# Side-chain changes in a nanobody designed against a DUF4288 domain

The target was a DUF4288 domain-containing protein from Pseudomonadota.

Target sequence: MALVYVTDIEYQADIKVFAVNERYQADLCFFEVDRDYKANTEAKWFFEDKDYKATVKIYWVEHEYQADLKVFRVTQEHLAGWQKSHRLITRLGKYTY

Starting nanobody, numbered sequentially along the chain: QVQLVESGGGLVQAGGSLRLSCAASGAGSSKYMMTWFRQAPGKEREFVAAVSADGDSTTYLPSVKGRFTISRDNAKNTVYLQMSSLKPEDTAVYYCGGTSLPWLYGEEFVSYWGQGTQVTVSS

A model of the two together, with the target as the first chain:
């Protein structure tokens, strides 16, 4: 499950994330959901408005070399998922506090 | 869920001004990059302007730079497009968009769309 809070302050983030232009470049393809209860895998992302509700806090970085995770947003749920082995697998939904 | 509602469109003479508004609601909407796109009859939807979630960074279509200003008021959760020196070529339906993805300005990256507001510039 991925309840994602976007912070504007880098040191507050759990991970730094870069949005790639092409699906083959991504570590994780995510499907954006409109309700928190729909974020029932780590590849289904709901963007929280409060950090205390989130399972992970992210900071968007401008360059790939700065990122811990490269992501691509997909528009179909079945396309969401980890694209390759990554150290963050199972880490995006660890806790809610 | 995020909902976007545009207003402020209308008919205006060339050289005139309009201000478009986009009221956003729903959880997480204040963390999105907000955009304006437009679509003229028979044309593809094209990017017009974007403003970052904090309001500090803006990007413009070259043909509108200097004439259009995008801004946001996060207290009101509203995005504005101030259009001045309007030309007949600016005639289009204007769409507000929101994306979770910063720095990616293609329409395919937009997560949520408004219904659009018509702007008509007469000569």
């Amino acid at each position: 499950m991925a309840l994602v809070y976007v912070t504007d302050i880098e040191y507050q983030a759990d991970i730094k994330v870069f949005a790639v232009n092409e699906r083959y470049q991504a570590d994780l393809c995510f499907f954006e959901v409109d309700r928190d209860y729909k974020a029932n895998t780590e590849a289904k992302w709901f963007f929280e408005d409060k950090d205390y509700k989130a399972t992970v806090k992210i900071y968007w970085v401008e360059h790939e070399y700065q990122a811990d995770l490269k992501v691509f947003r997909v528009t179909q749920e079945h396309l969401a998922g980890w694209q390759k082995s990554h150290r963050l697998i199972t880490r995006l939904g660890k806790y809610t506090y | 869920q995020v909902q976007l509602v545009e207003s402020g469109g209308g008919l205006v003479q060339a050289g005139g001004s309009l201000r478009l508004s986009c009221a956003a609601s729903g959880a997480g909407s204040s963390k999105y990059m907000m955009t304006w796109f437009r679509q003229a009859p028979g044309k593809e939807r094209e990017f017009v302007a974007a403003v970052s979630a904090d309001g500090d960074s803006t990007t413009y279509l070259p043909s509108v730079k200097g004439r259009f200003t995008i801004s946001r008021d996060n207290a009101k959760n509203t995005v504005y497009l101030q259009m001045s020196s309007l030309k007949p070529e600016d005639t289009a339906v204007y769409y507000c968009g929101g994306t979770s993805l910063p720095w990616l300005y293609g329409e395919e990256f937009v997560s949520y769309w408004g219904q659009g507001t018509q702007v008509t510039v007469s000569s």

All structures and binding effects described here were predicted by computation, and none is an experimental result.

## CDR1 and CDR3 along the target's strands

The first design changed Tyr32Lys in the binder's CDR1, which was predicted to be damaging. Tyr32 had formed a hydrogen bond with the target's Glu32 and rested against its Phe47, whereas the lysine variant could not be placed on the target reliably. Lysine might seem a natural partner for glutamate, but its flexible chain probably could not replace a ring that offered both a flat surface and a well-positioned hydroxyl.

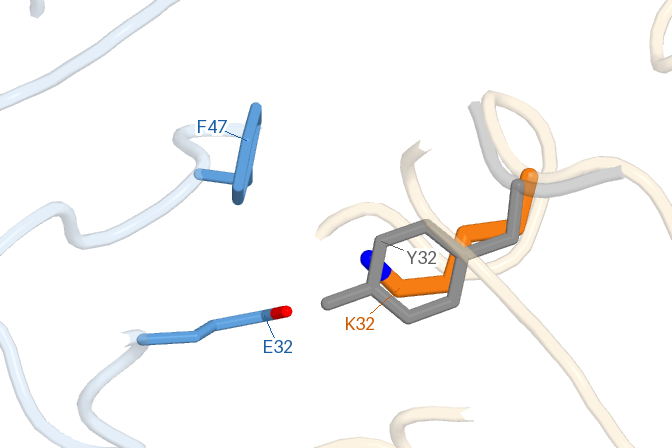
Tyr32Lys beside the target's Glu32 and Phe47, with the old side chain in gray, the new one in orange and target residues in blue. Here and below, any dashes link polar atoms that lie close in one sampled model; the description keeps to bonds found in a majority of the models.

Pro102Leu, in CDR3, was also predicted to be damaging relative to the starting design. The proline had lain against the target's Trp60, and with leucine the binding mode became uncertain. Both residues are nonpolar, so the loss may have reflected proline's compact shape or the restraint that its ring places on the loop backbone.

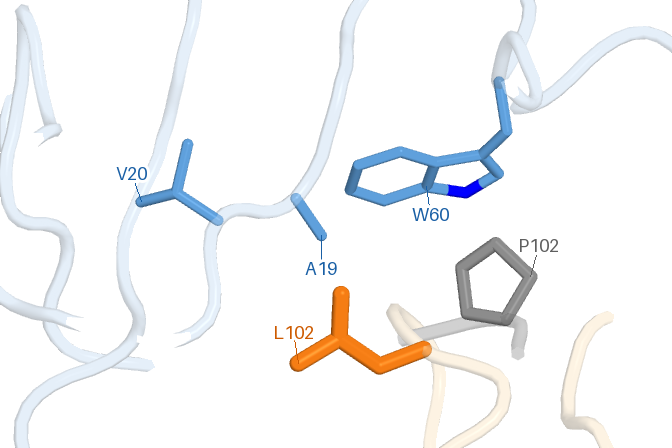
Pro102Leu, laid onto the earlier design's pose, with the target's Ala19, Val20 and Trp60.

Further along CDR3, the change Val110Tyr was predicted to be damaging. Val110 had used its backbone to make a hydrogen bond with the target's Arg73, and the tyrosine variant gave no dependable arrangement of the complex. Tyrosine has the same backbone groups, so any effect was presumably indirect, perhaps through a bulky side chain displacing the loop.

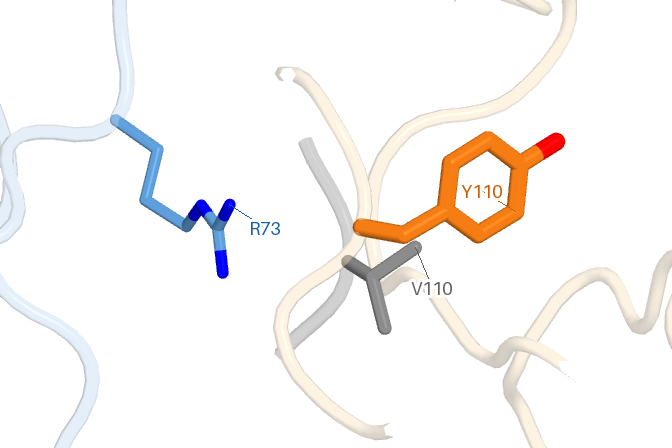
Val110Tyr and the target's Arg73.

Back in CDR1, Lys31Leu was predicted to be damaging. Lys31 had lain along the target's Tyr5 and formed a hydrogen bond to the backbone of Val6, but no clear binding mode emerged with leucine. Leucine could supply hydrocarbon surface, although it lacks the reach and the terminal amino group that probably suited this stretch of strand.

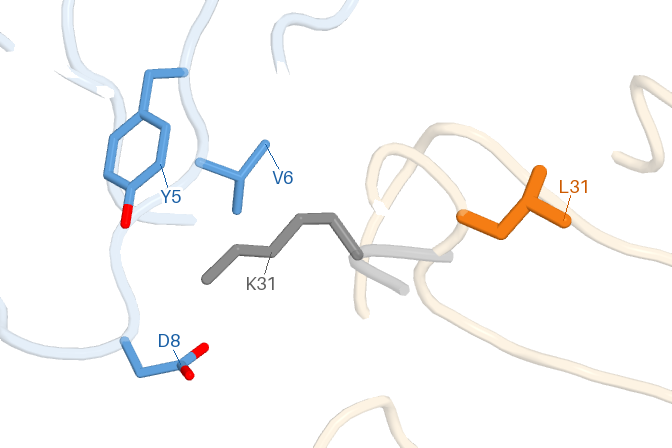
Lys31Leu, laid onto the earlier design's pose, with the target's Tyr5, Val6 and Asp8.

The prediction for Leu101Asn, in CDR3, was that it would be damaging. Leu101 had nestled against the target's Phe30, Trp60 and Arg73, and the asparagine variant could not be positioned with confidence. Although similar in size to leucine, asparagine carries an amide that is costly to withdraw from water, and this largely aromatic site probably offered too little in return.

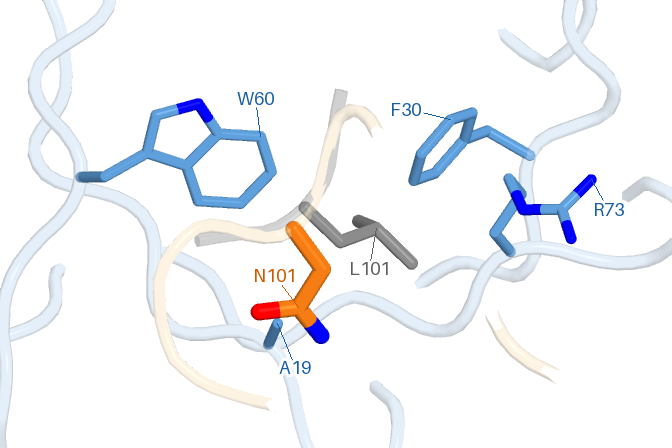
Leu101Asn among the target's Ala19, Phe30, Trp60 and Arg73.

Ala27Lys, in CDR1, was predicted to be tolerated, with no appreciable gain or loss. The alanine had only grazed the target's Phe46, Phe47 and Asp49. Lysine reached Phe46 and formed a salt bridge with the target's Asp36, but it also came close to the positive charge of the target's Lys53, so attraction and repulsion may have cancelled. The starting sequence remained the best design so far.

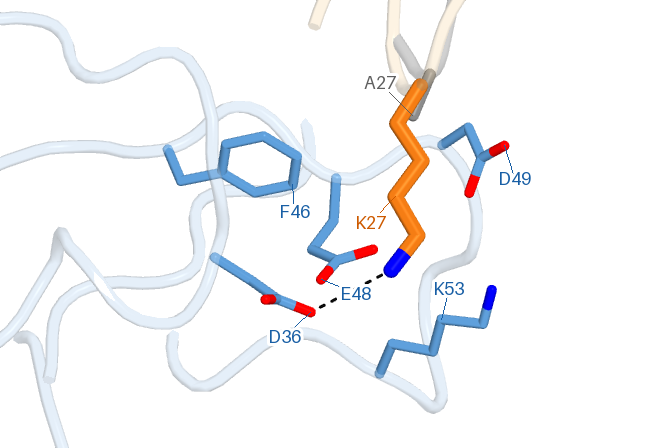
Ala27Lys with the target's Asp36, Phe46, Glu48, Asp49 and Lys53.

## CDR3 between the target's Ala19 and Arg73

The next design combined Leu104Arg with Phe109Glu, and the pair was predicted to be advantageous. Leu104 had simply contacted the target's Ala19, whereas arginine formed hydrogen bonds with the backbone of Ala19 and Val20 and with Asn21. Its long side chain and multiple donors seemed well matched to this polar stretch. Glu109 kept the backbone hydrogen bond that phenylalanine had made with the target's Arg73.

Elsewhere, the binder's Leu101 gained contact with Ala19 and its Tyr112 with the target's Asp34, while Val110 lost its backbone bond to Arg73. Because the changes came together, the gain could not be assigned to either alone. Both were carried forward in what was now the best design so far.

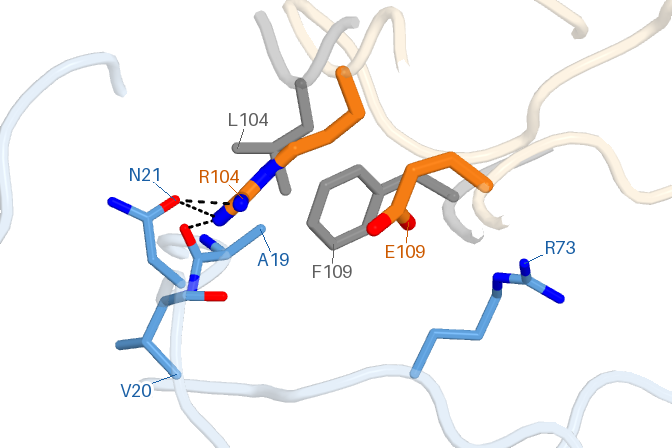
Leu104Arg and Phe109Glu with the target's Ala19, Val20, Asn21 and Arg73.

On this new background, Ser111Thr was predicted to be damaging. Threonine preserved the serine's hydrogen bond to the target's Glu32 and added one to Arg73. However, the recently gained contacts of Leu101 with Ala19 and of Tyr112 with Asp34 both disappeared. The extra methyl group may have shifted CDR3 enough to outweigh the added bond.

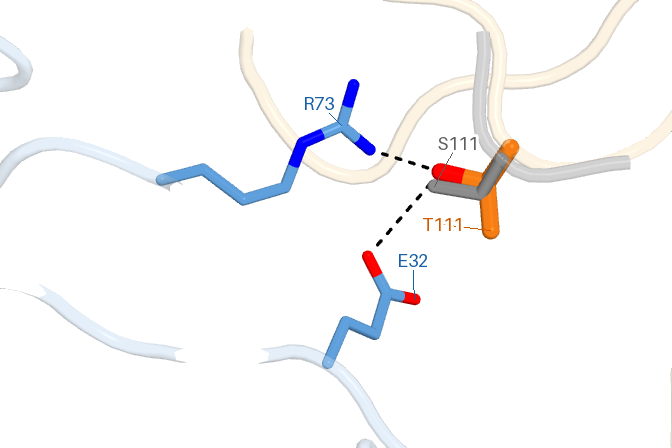
Ser111Thr with the target's Glu32 and Arg73.

Leu101Asp was predicted to be severely damaging. Leucine had by now been contacting the target's Ala19 as well as Phe30, Trp60 and Arg73, and with aspartate the complex was no longer modelled reliably. The nearby arginine might have offered a charge partner, but placing a carboxylate against the aromatic rings probably cost much more than such a pairing could repay.

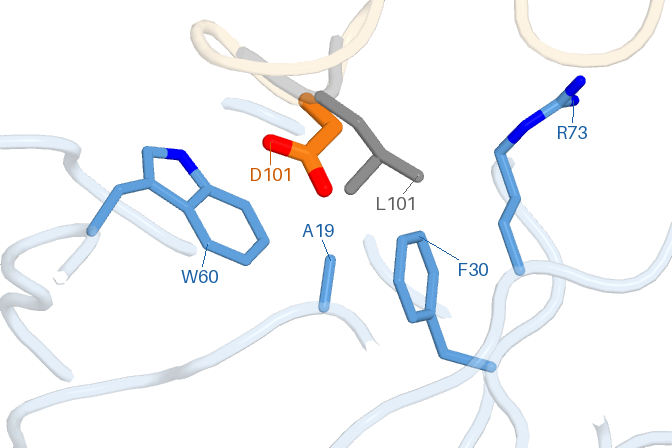
Leu101Asp, laid onto the earlier design's pose, with the target's Ala19, Phe30, Trp60 and Arg73.

At the same position, Leu101Gly was likewise predicted to be severely damaging. Glycine left no side chain to meet the target residues that had surrounded leucine, and the binder's placement became uncertain. Avoiding a polar group was therefore not enough. The site apparently needed filling, and the added flexibility of glycine may also have loosened the loop.

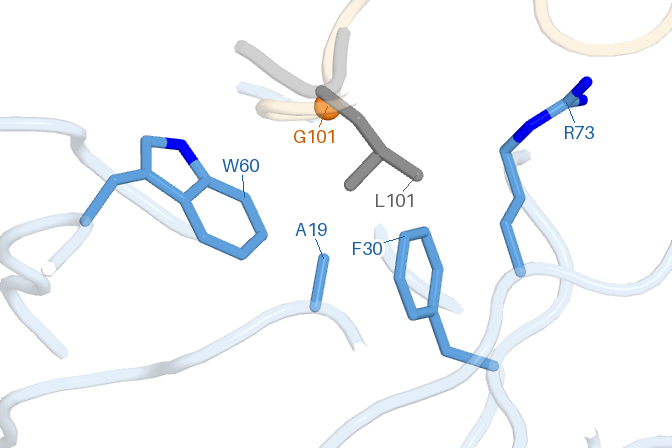
Leu101Gly, laid onto the earlier design's pose, with the target's Ala19, Phe30, Trp60 and Arg73.

## The binding loops and their neighbouring residues

Met33Pro in CDR1, made together with Ala53Gly in CDR2, was predicted to be highly damaging. Neither original residue had been in consistent contact with the target, yet the variant had no dependable binding mode, so direct contacts did not explain the result. Proline restricts the backbone and glycine frees it, and either might have disturbed the support for the binding loops. Their separate effects remained unknown.

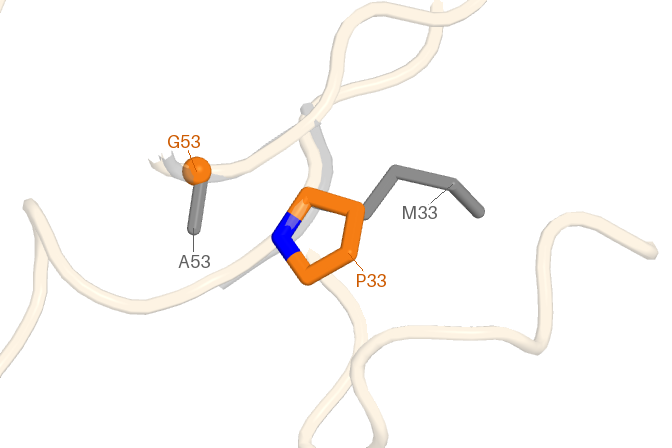
Met33Pro and Ala53Gly, laid onto the earlier design's pose, with no target residue close enough to be drawn.

Compared with the best design so far, Arg104Ser was predicted to be damaging. The arginine had formed hydrogen bonds with the target's Ala19, Val20 and Asn21, while the serine variant could not be placed with any certainty. Serine can donate a hydrogen bond but was probably too short to span these residues. This supported a role for Arg104, though it did not establish how much of the earlier gain had come from Glu109.

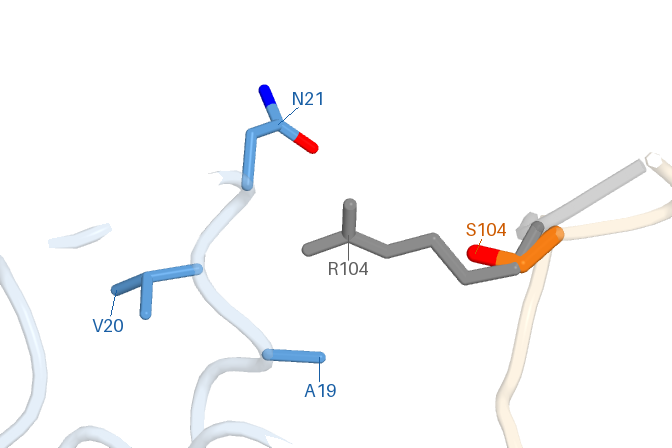
Arg104Ser with the target's Ala19, Val20 and Asn21.

The change Leu101Ile was predicted to be strongly advantageous. Isoleucine contacted the same target residues as leucine, namely Ala19, Phe30, Trp60 and Arg73. Meanwhile, the binder's Ser111 gained a hydrogen bond to Arg73, and Glu109 lost its backbone bond to that residue.

These contacts did not account for so large an effect, especially as the threonine variant had made a similar bond from position 111 without overall benefit. Isoleucine branches closer to the backbone than leucine, which may have given a closer fit or a steadier loop. Ile101 joined Arg104 and Glu109 in the best design so far.

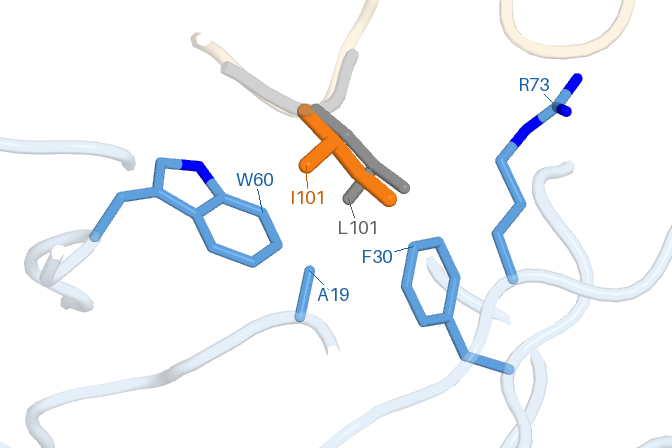
Leu101Ile among the target's Ala19, Phe30, Trp60 and Arg73.

Val110Ile was predicted to be severely damaging. Both side chains made only glancing contact with the target's Arg73. In the variant, the binder's Ala27 and Tyr32 gained contact with the target's Phe46 and Phe47, respectively, and Glu109 recovered its backbone bond to Arg73, while Trp103 lost contact with the target's Glu62. This exchange did not readily explain the size of the loss. Together with the tyrosine result, it suggested that position 110 had little room for anything larger than valine.

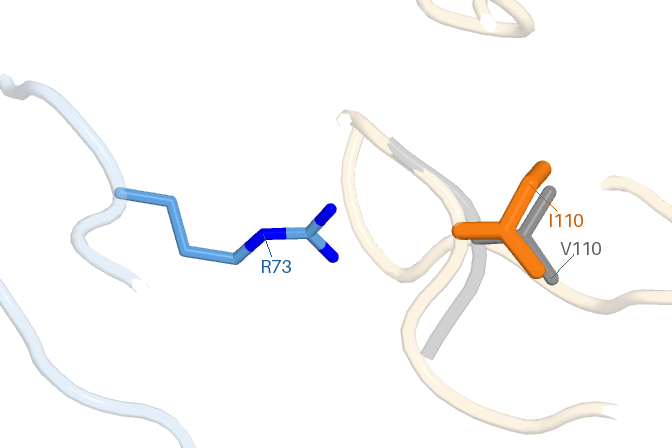
Val110Ile and the target's Arg73.

A design pairing Tyr32Thr with Ile101Gln was predicted to be highly damaging. Tyr32 had lain against the target's Glu32 and formed a hydrogen bond with it, and Ile101 had occupied the site beside Phe30 and Trp60. With both replaced, no reliable binding mode remained. Threonine's hydroxyl may have fallen short of the glutamate, and glutamine brought an amide to a site where polar residues had already fared poorly. Either change, or both, could have been responsible.

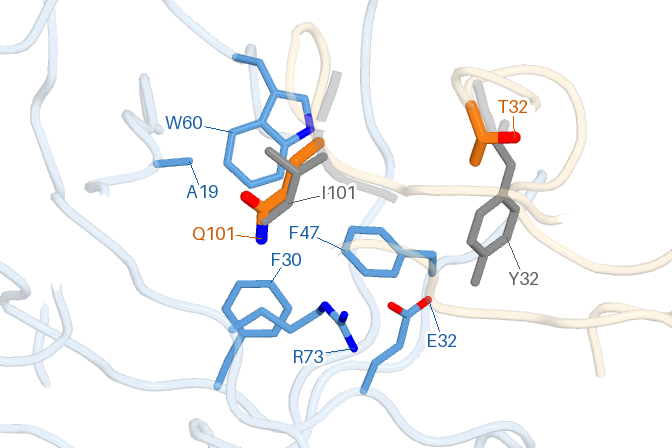
Tyr32Thr and Ile101Gln with the target's Ala19, Phe30, Glu32, Phe47, Trp60 and Arg73.

Ser30Phe in CDR1, combined with the reversion Ile101Leu, was also predicted to be highly damaging. The serine had just brushed the target's Asp49, and the phenylalanine found no lasting partner. Leucine kept the same neighbours as isoleucine. Elsewhere, the binder's Gln1 lost contact with the target's Asp34 and Arg104 no longer rested against Ala19, while the binder's Asp54 ceased to lie near the like-charged Asp8 of the target. The earlier direct comparison of leucine with isoleucine suggested that the reversion could explain much of the loss, leaving the effect of Ser30Phe unresolved.

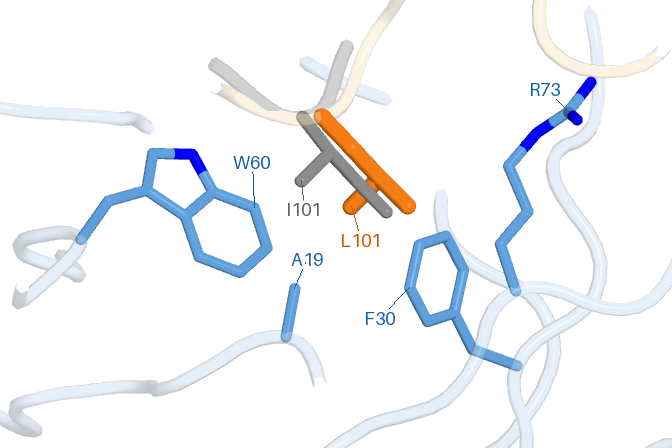
Ile101Leu among the target's Ala19, Phe30, Trp60 and Arg73.

## CDR1 and CDR2 near the target's Phe46 and Asp8

Ala27Val was predicted to be tolerated, leaving the design essentially level with the best so far. Valine turned alanine's marginal approach to the target's Phe46 into a firmer contact, but brought no evident benefit and was not carried forward. As with lysine, the result suggested a peripheral position that could accept different side chains while contributing little.

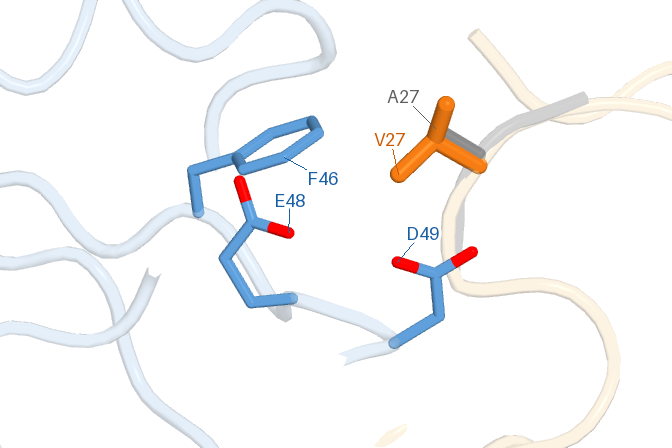
Ala27Val with the target's Phe46, Glu48 and Asp49.

In CDR2, Asp54Asn was predicted to be advantageous. The binder's aspartate had sat close to the target's Asp8, bringing negative charges together. Asparagine, which has nearly the same shape but is neutral and can act as a donor, formed a hydrogen bond with Asp8 instead. Replacing a repulsion with an attraction was the likely source of the gain, and Asn54 was retained in the best design so far.

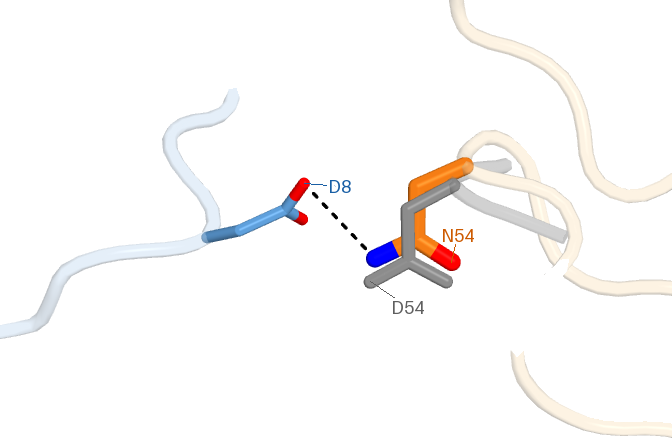
Asp54Asn and the target's Asp8.

Lys31Tyr was predicted to be severely damaging. Lys31 had contacted the target's Tyr5 and Asp49 and formed a hydrogen bond with the backbone of Val6. Tyrosine instead lay against Val6 and Phe47 and made a hydrogen bond to Trp60, while the bond between the binder's Asn54 and the target's Asp8 was lost. The new contacts apparently did not compensate. Taken with the leucine result, this pointed to a preference for a long, flexible, positively charged side chain at position 31.

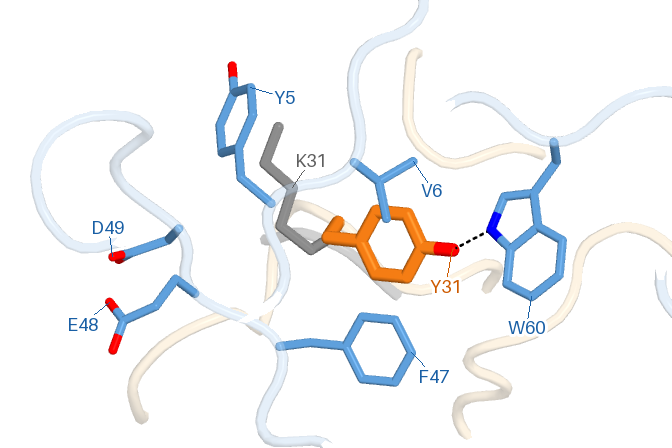
Lys31Tyr with the target's Tyr5, Val6, Phe47, Asp49 and Trp60.

## What the target wants from a binder

The best design overall carried Asp54Asn, Leu101Ile, Leu104Arg and Phe109Glu. It was predicted to be a large improvement on the starting nanobody, and its interface was modelled with confidence.

Final sequence: QVQLVESGGGLVQAGGSLRLSCAASGAGSSKYMMTWFRQAPGKEREFVAAVSANGDSTTYLPSVKGRFTISRDNAKNTVYLQMSSLKPEDTAVYYCGGTSIPWRYGEEEVSYWGQGTQVTVSS

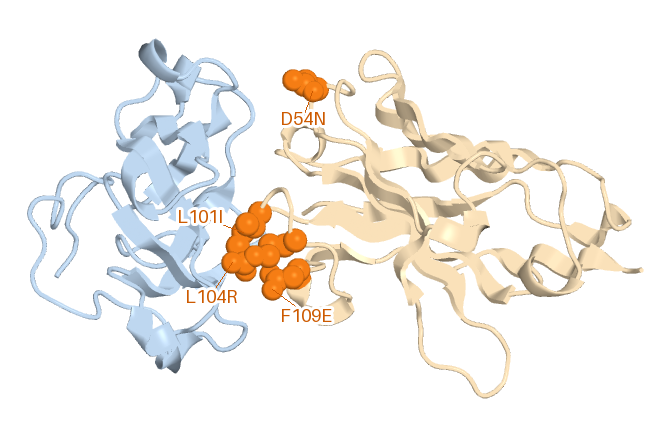
The whole final complex, with the target in pale blue, the binder in pale orange and the side chains that differ from the start as orange spheres.

The predictions favored an interface centred on a nonpolar side chain at binder position 101, set against the target's Ala19, Phe30, Trp60 and Arg73. Isoleucine was much preferred to leucine, while asparagine, aspartate and glycine were all disfavored. The binder's Pro102 and Trp103 extended this surface over the target's Trp60, with the tryptophan also reaching Val61 and Glu62.

Around this core, the predictions favored polar groups of suitable length and charge. On the binder, these were arginine at 104 for the target's Ala19 to Asn21, lysine at 31 for the Val6 backbone, and neutral asparagine at 54 for Asp8. The binder's Tyr32, Ser100 and Ser111 all formed hydrogen bonds with the target's Glu32, and Ser111 and the backbone of Glu108 engaged Arg73. Position 27 was permissive, and the separate value of Glu109 remained unknown.

The predictions argued against a negative charge facing the target's Asp8, against giving up the binder's Lys31, Tyr32 or Pro102 for the alternatives tried, and against added bulk at binder positions 110 and 111. They also favored judging each change by the whole interface, since a new local contact often came without any overall gain.